# Reading the interface between a minibinder and a bacterial glycosyl hydrolase

The target is a bacterial glycosyl hydrolase, or possibly one domain of it: MLPKRVSRPYREAEADIRLALLDAADYYIECTPTCGVPYWDTGAPGLRDLSNWSECDADPFNDKEPVDSSAAAIAAQGLMRLGKIMGKQGEKYTIAGRKIALTLLDEPYLSLDPAHEGLLLHSVYHWPRRWDYVPEGANIPYGESVMWGDYHLRELALYLQRLSPKRSYYSFANIHWKVPVA

The starting design is a 92-residue, three-helix minibinder: RSHYTLTREELRFWARRAKILMQKLAKLNSSGMSAEEKREELAEAIEDVAEELRSAAASSSESPEEAEEITEDGLAFVLAALEIFQELQRYQ

The two are predicted to dock like this:
Amino acid sequence: MLPKRVSRPYREAEADIRLALLDAADYYIECTPTCGVPYWDTGAPGLRDLSNWSECDADPFNDKEPVDSSAAAIAAQGLMRLGKIMGKQGEKYTIAGRKIALTLLDEPYLSLDPAHEGLLLHSVYHWPRRWDYVPEGANIPYGESVMWGDYHLRELALYLQRLSPKRSYYSFANIHWKVPVA
Amino acid sequence: RSHYTLTREELRFWARRAKILMQKLAKLNSSGMSAEEKREELAEAIEDVAEELRSAAASSSESPEEAEEITEDGLAFVLAALEIFQELQRYQ
């Protein structure tokens, strides 16, 4: 492997890439449903028929536009990496990525069917060409998994495992409780 | 600790246990109990889940050492999920 050389034009291009990444991350957080799972295309015309779609949790079973959980799994890892790189200034990206991880590690995204070969449901392979399976009686695809989505879900699970080093679970009782809000 | 060792069955089992604890925590957060009462209730729920993890690991492993490793891995996952859930409650 050849050693990497950094020139003035390369450093300027790297800075432009970093700014584009931050803009993309901010866009994802602002324009994705509150659960963190995106619809397959924010410009898709059927979203107009879903009231407040970006201000609510996504519904993978809606009859207008499919969600893409595999994109969410990839986004979660990217956001958590960005948050780590940015340190204190990256807290919102870390929080957003962790929220997506919890969403995907639960129903309806995590398959609890022991007979199911896939883990992460409601992934989209290629909706513009209609290559995705549409269940009987439905208007959009749901309930399918893709290999890269399952891979990224396992990576999210390992990330969670690494966050809590093996220490006494009794120490967890020291959680600082919030005052209830009515 | 690589994703090569984490089975689909383990992930599903651990995720269900994490959900139980997150649901318990959500109920405690909305209760009128004292902070000390909430800590005691949560500690009991965590112990119950830890025992379930130990029992499942003992049933599926070939040695006490393997069972302990599986249990520790599952508990690490479950507690991390619970910590993240609590963190998210602060940022609602």

The binder's helix 1 meets the target's loop from D106 to L119. Helix 3 lies across target helices bearing R98, L102, L160 and Q161, while helix 2 faces the target's aromatic Y169, F172 and W177.

All structures and binding changes here come from a prediction model, not from the lab. Each variant is made from the best design so far, the parent, and compared with it. Mutated positions always belong to the binder.

## Helix 3 and its flanking helices

We begin with A to I at position 76 and R to K at position 90. A76 rests against the target's Q161, and R90 only grazes its K178. In the prediction, this variant behaves as a poorer binder. I76 reaches the target's K166 as well as Q161, and K90 finds no lasting partner. The binder also shifts, losing its backbone hydrogen bond from L6 to target R154 and the packing of L25 and L28 on target W177. A branched side chain may be too bulky at 76, though the mutations are not tested separately.

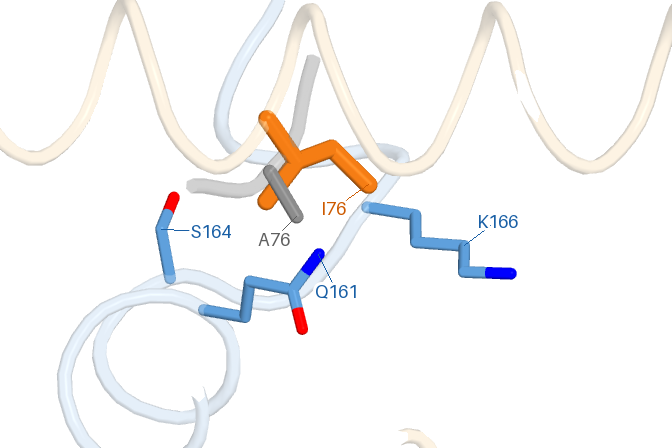
A to I at position 76 near target Q161, S164 and K166, with the old side chain in gray, the new one in orange and target residues in blue. These views use one predicted model apiece and draw its polar contacts as dashes; a bond that most other predictions lack is treated as absent in the text.

Next come A to L at position 15 and R to Y at position 54. A15 lightly touches the target's L105 and L110, and R54 hydrogen bonds to its Y169. The computed call is binding greatly weakened relative to the parent. With no reliable pose, there are no new contacts to read. Leucine may overfill the space at 15, or the arginine at 54 may be missed.

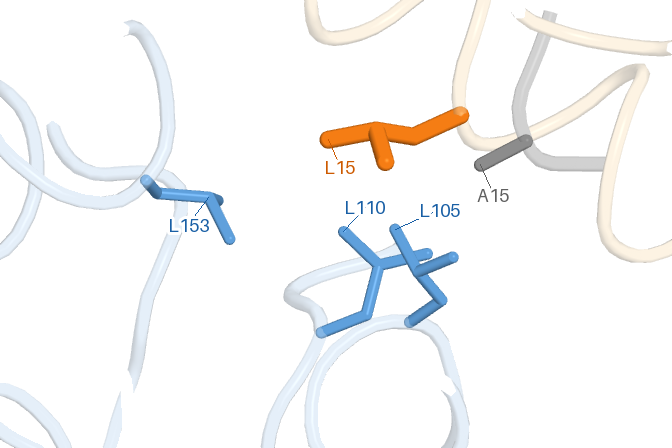
A to L at position 15, with target L105, L110 and L153.

Another variant combines N to Q at position 29, R to S at position 39 and A to Y at position 80. N29 and R39 both lie against the target's W177, and A80 against its L160. These mutations are predicted to stabilize the complex, and the variant becomes the parent.

Y80 spreads over target L160, L163, S164 and P165 and hydrogen bonds to R98. Tyrosine plausibly suits this spot because its ring covers nonpolar surface while its hydroxyl finds a polar partner. Q29 keeps the contact with target W177 and adds a hydrogen bond to the K178 backbone, while S39 hydrogen bonds to target W177 and the A173 backbone. Since every new side chain gains something, the credit stays shared.

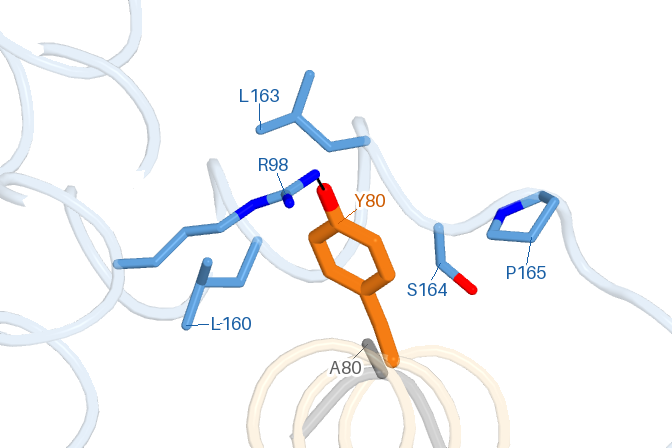
A to Y at position 80, with target R98, L160, L163, S164 and P165.

## Side chains facing the target's leucines and aromatic rings

Now take L to R at position 11, R to K at position 54 and E to K at position 83. In this parent, L11 nestles against the target's L110, R154 and A157. R54 just brushes target Y169, and E83 is in slight contact with target P165, R167 and F172. The model suggests that this set severely hinders recognition of the target, and it yields no trustworthy pose. One likely problem is the positive charge at 11, in a largely nonpolar spot beside a target arginine. K83 could likewise be repelled by the target's R167.

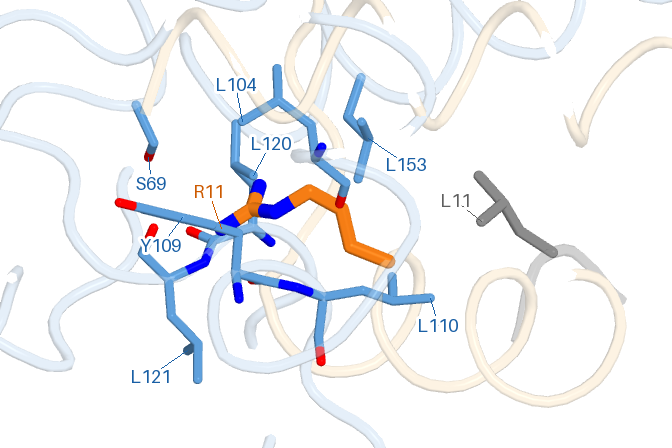
L to R at position 11, with the variant laid onto the parent's pose among target residues including L104, Y109, L110, L120 and L153.

The following variant has R to F at position 16, D to T at position 73 and Q to V at position 86. R16 leans on the target's L112, D73 packs on its Q161 and shares a backbone hydrogen bond with it, and Q86 touches its I175. By the prediction, this binder should hold the target less avidly than the parent. F16 hardly reaches L112, T73 keeps the packing but loses the hydrogen bond, and V86 still meets I175. The binder's L11 also trades target L110 and R154 for L153. The greasier side chains seem to add little packing to offset these losses.

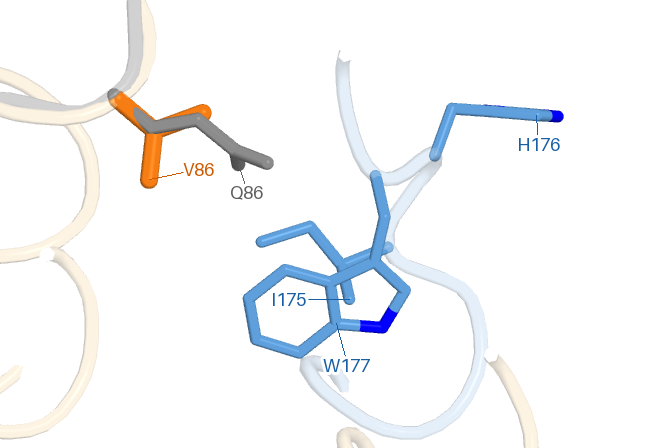
Q to V at position 86, with target I175, H176 and W177.

Consider E to D at position 47 with L to F at position 88. E47 packs on and hydrogen bonds to the target's Y169, while L88 sits among its I95, R98, K99 and L102. Basically, the pair pushes predicted binding downward. Both new residues keep the same partners, but the binder's M22 loses target L102, and its Y91 loses target E91 and I95. Perhaps the larger ring at 88 nudges these neighbors away.

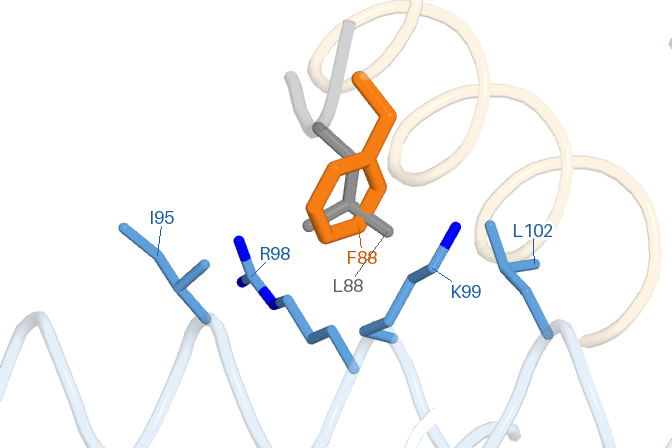
L to F at position 88, with target I95, R98, K99 and L102.

Position 47 changes again, E to M, alongside L to F at position 79. E47 has its hydrogen bond to target Y169, and L79 lies against both Y169 and F172. The modelled variant behaves as a compromised binder. M47 still touches Y169 but cannot form that bond, F79 gains no new partner, and the binder's S39 leaves target A173. The missing bond at 47 may contribute, although the previous variant keeps it and also falls behind.

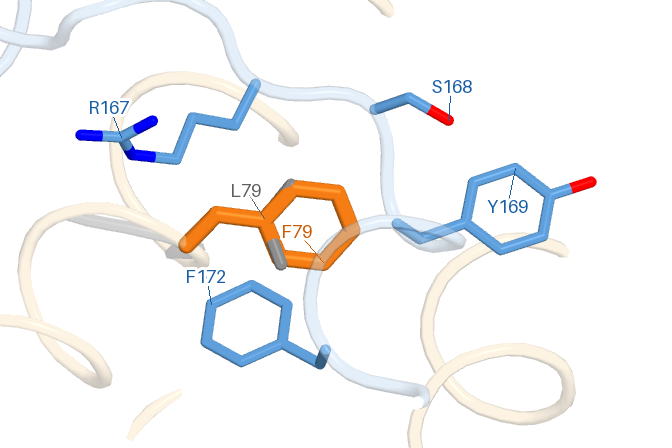
L to F at position 79, with target R167, S168, Y169 and F172.

## The N-terminal loop and the end of helix 3

Here the mutations are L to M at position 6, E to Y at position 87 and L to Q at position 88. L6 touches the target's L158 and has a backbone hydrogen bond to its R154. E87 forms a salt bridge with target R98, and L88 covers the patch from I95 to L102. The predicted verdict is weaker binding than the parent's.

M6 packs on target A157 and L158 without the backbone bond. Y87 gives up the salt bridge for a hydrogen bond to target E91 and packing on I95, while Q88 makes only glancing contact. Losing both a charge pair and a nonpolar anchor is a plausible explanation.

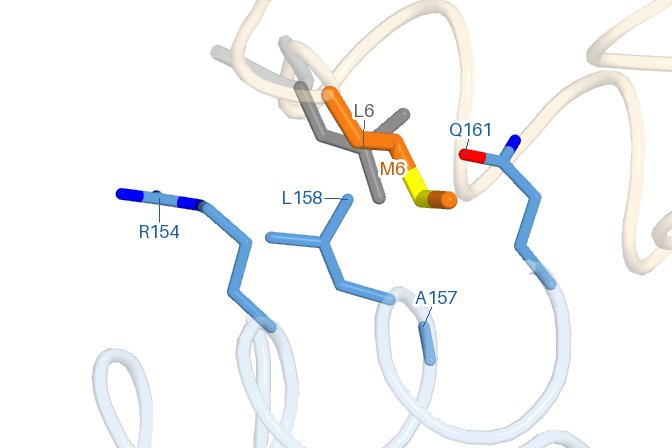
L to M at position 6, with target R154, A157, L158 and Q161.

Then come A to P at position 81 and E to F at position 87. A81 scarcely touches the target's L102, and E87 pairs with its R98. The combination is computed to destabilize the complex severely, leaving no dependable pose. Proline lacks the backbone NH that a helix relies on, so it may distort helix 3. Phenylalanine, like tyrosine before it, also removes the charge opposite R98.

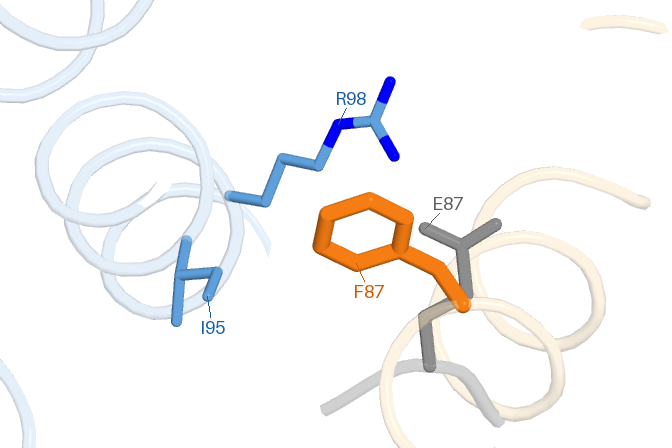
E to F at position 87, with target I95 and R98.

Back near the N terminus, L to I at position 6 joins Q to D at position 23. L6 contacts target R154 and L158, while Q23 has no stable partner on the target. The model suggests that this pair enhances recognition, so it carries forward as the new parent.

I6 packs on target A157 and L158 and drops the backbone bond, and D23 stays off the interface. The binder's A15 settles onto target L105, while its K19 loses a salt bridge to target E107 and its S39 a hydrogen bond to target A173. M6 reaches the same partners as I6 in a variant that fares worse, so these contacts alone do not explain the gain.

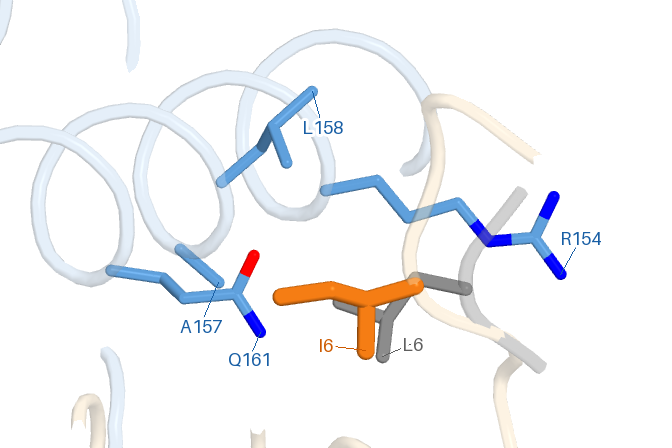
L to I at position 6, with target R154, A157, L158 and Q161.

## Helix 1 and the rim of the site

This variant carries Y to F at position 4, L to F at position 11 and L to I at position 79. Y4 skims the target's L158 and R162, L11 sits among its L110, L153, R154 and A157, and L79 spans its Y169 and F172. The resulting binder is expected to bind far less avidly than the parent.

F4 has no persistent contact, and I79 loses target F172. F11 picks up target L105 and L119 but leaves R154. New links also form from the binder's A35 to target W177 and from its E83 to target R167. The contacts do not readily account for so large a drop, though shape may matter at 11 and 79, where every variant replacing leucine does worse.

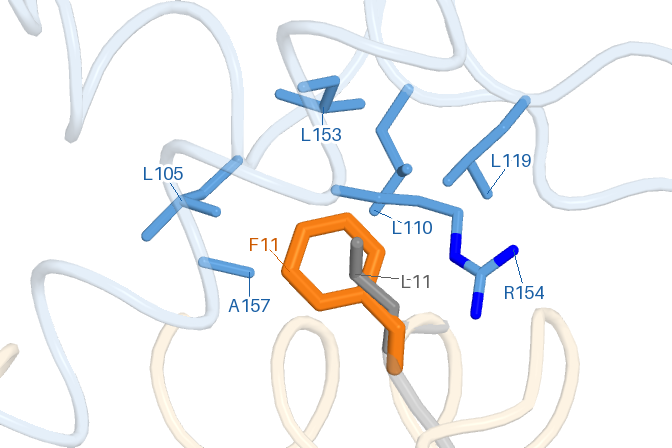
L to F at position 11, with target L105, L110, L119, L153, R154 and A157.

Next are R to K at position 8 and D to N at position 73. R8 hydrogen bonds to the target's E117 backbone and packs on its L119, close to the like-charged R154. D73 holds target Q161. Basically, predicted binding goes nowhere, and the parent stays. Both new residues preserve the hydrogen bonds and packing, and K8 adds a salt bridge to target D150 without evident benefit.

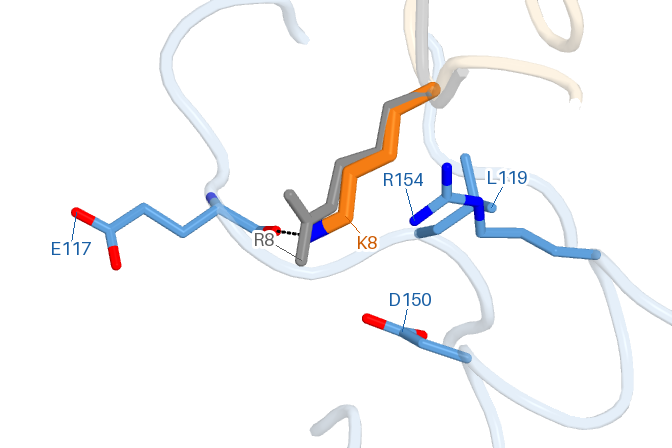
R to K at position 8, with target E117, L119, D150 and R154.

D to N at position 73 returns with F to Y at position 85. D73 contacts the target's Q161, and F85 its L102. The variant behaves in the model as roughly the parent's equal and is not adopted. N73 and Y85 retain those contacts, suggesting that the charge at 73 is dispensable and an extra hydroxyl at 85 is tolerated.

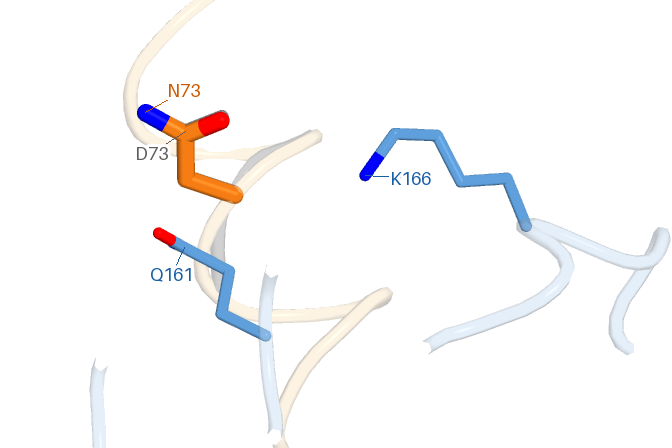
D to N at position 73, with target Q161 and K166.

## The binder's loops and the target's W177

Another set is H to A at position 3, R to K at position 8 and A to N at position 35. H3 has no regular target contact, R8 meets target E117 and L119, and A35 grazes target W177. The computed call is essentially unchanged binding, so the parent remains. A3 stays unengaged, and N35 packs on W177. K8 keeps E117 and L119 but lacks the D150 salt bridge this time, which suggests that the bridge is incidental.

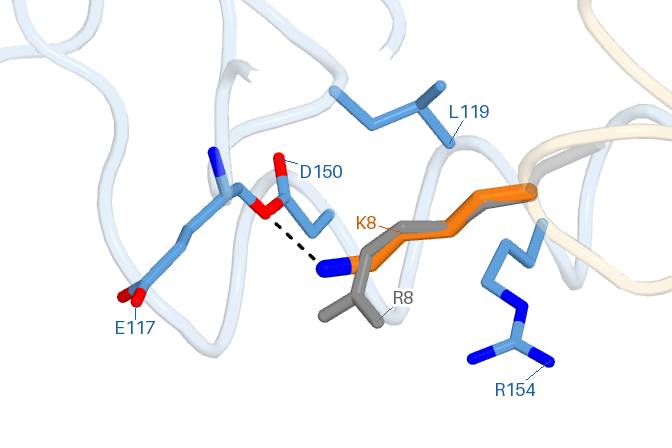
R to K at position 8, with target E117, L119, D150 and R154.

A to N at position 35 also appears with M to K at position 33. M33 makes no steady contact, and A35 sits at the edge of the target's W177. The pair is predicted to leave the complex about as stable as before and is not kept. K33 finds no partner, N35 again packs on W177, and the binder's L79 loses target F172. Extra contact at this edge appears to count for little.

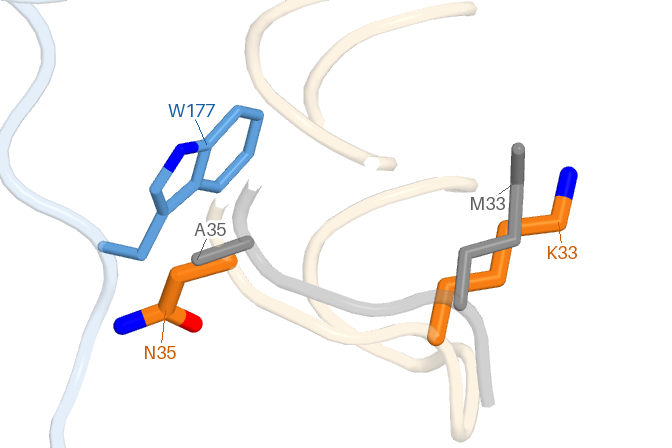
A to N at position 35 and M to K at position 33, with target W177.

## The whole interface

The best design carries I6, D23, Q29, S39 and Y80. It is predicted to bind better than the start, with a confidently modelled interface.

Its sequence is: RSHYTITREELRFWARRAKILMDKLAKLQSSGMSAEEKSEELAEAIEDVAEELRSAAASSSESPEEAEEITEDGLAFVLYALEIFQELQRYQ

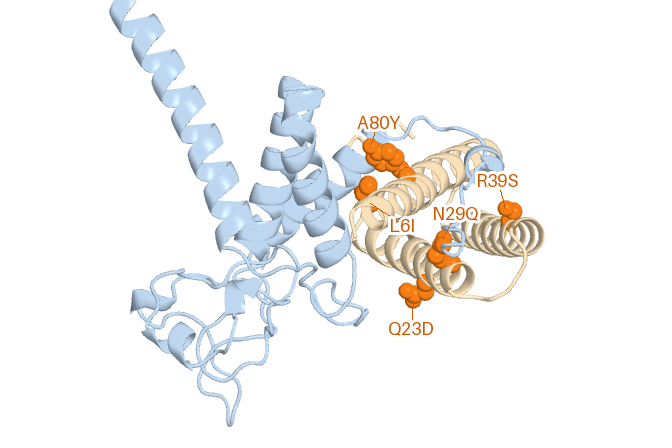
The final complex, with the target in pale blue, the binder in pale orange and side chains that differ from the start as orange spheres.

The predictions favor a nonpolar core with polar contacts at its borders, although mutations always arrive in groups, so preferences at single positions are inferences. At the binder's N-terminal end, they favor I6 against target L158, leucine at 11 against target L110 and A157, and a small residue at 15. The binder's R12 hydrogen bonds to the target's loop backbone, its R16 and K19 pair with target D106, and either arginine or lysine serves at 8.

On helix 3, they favor tyrosine at 80 and glutamate at 87, both engaging target R98, with nonpolar F77, I84 and L88 covering the nearby target leucines. The binder's L42, I46 and L79 meet the target's aromatic rings, while Q29, S39 and E47 supply hydrogen bonds in that region.

The predictions disfavor variants that put charge or an aromatic ring at 11, add bulk at 15, 76 or 88, place proline within helix 3, or replace R54, L79 or E87.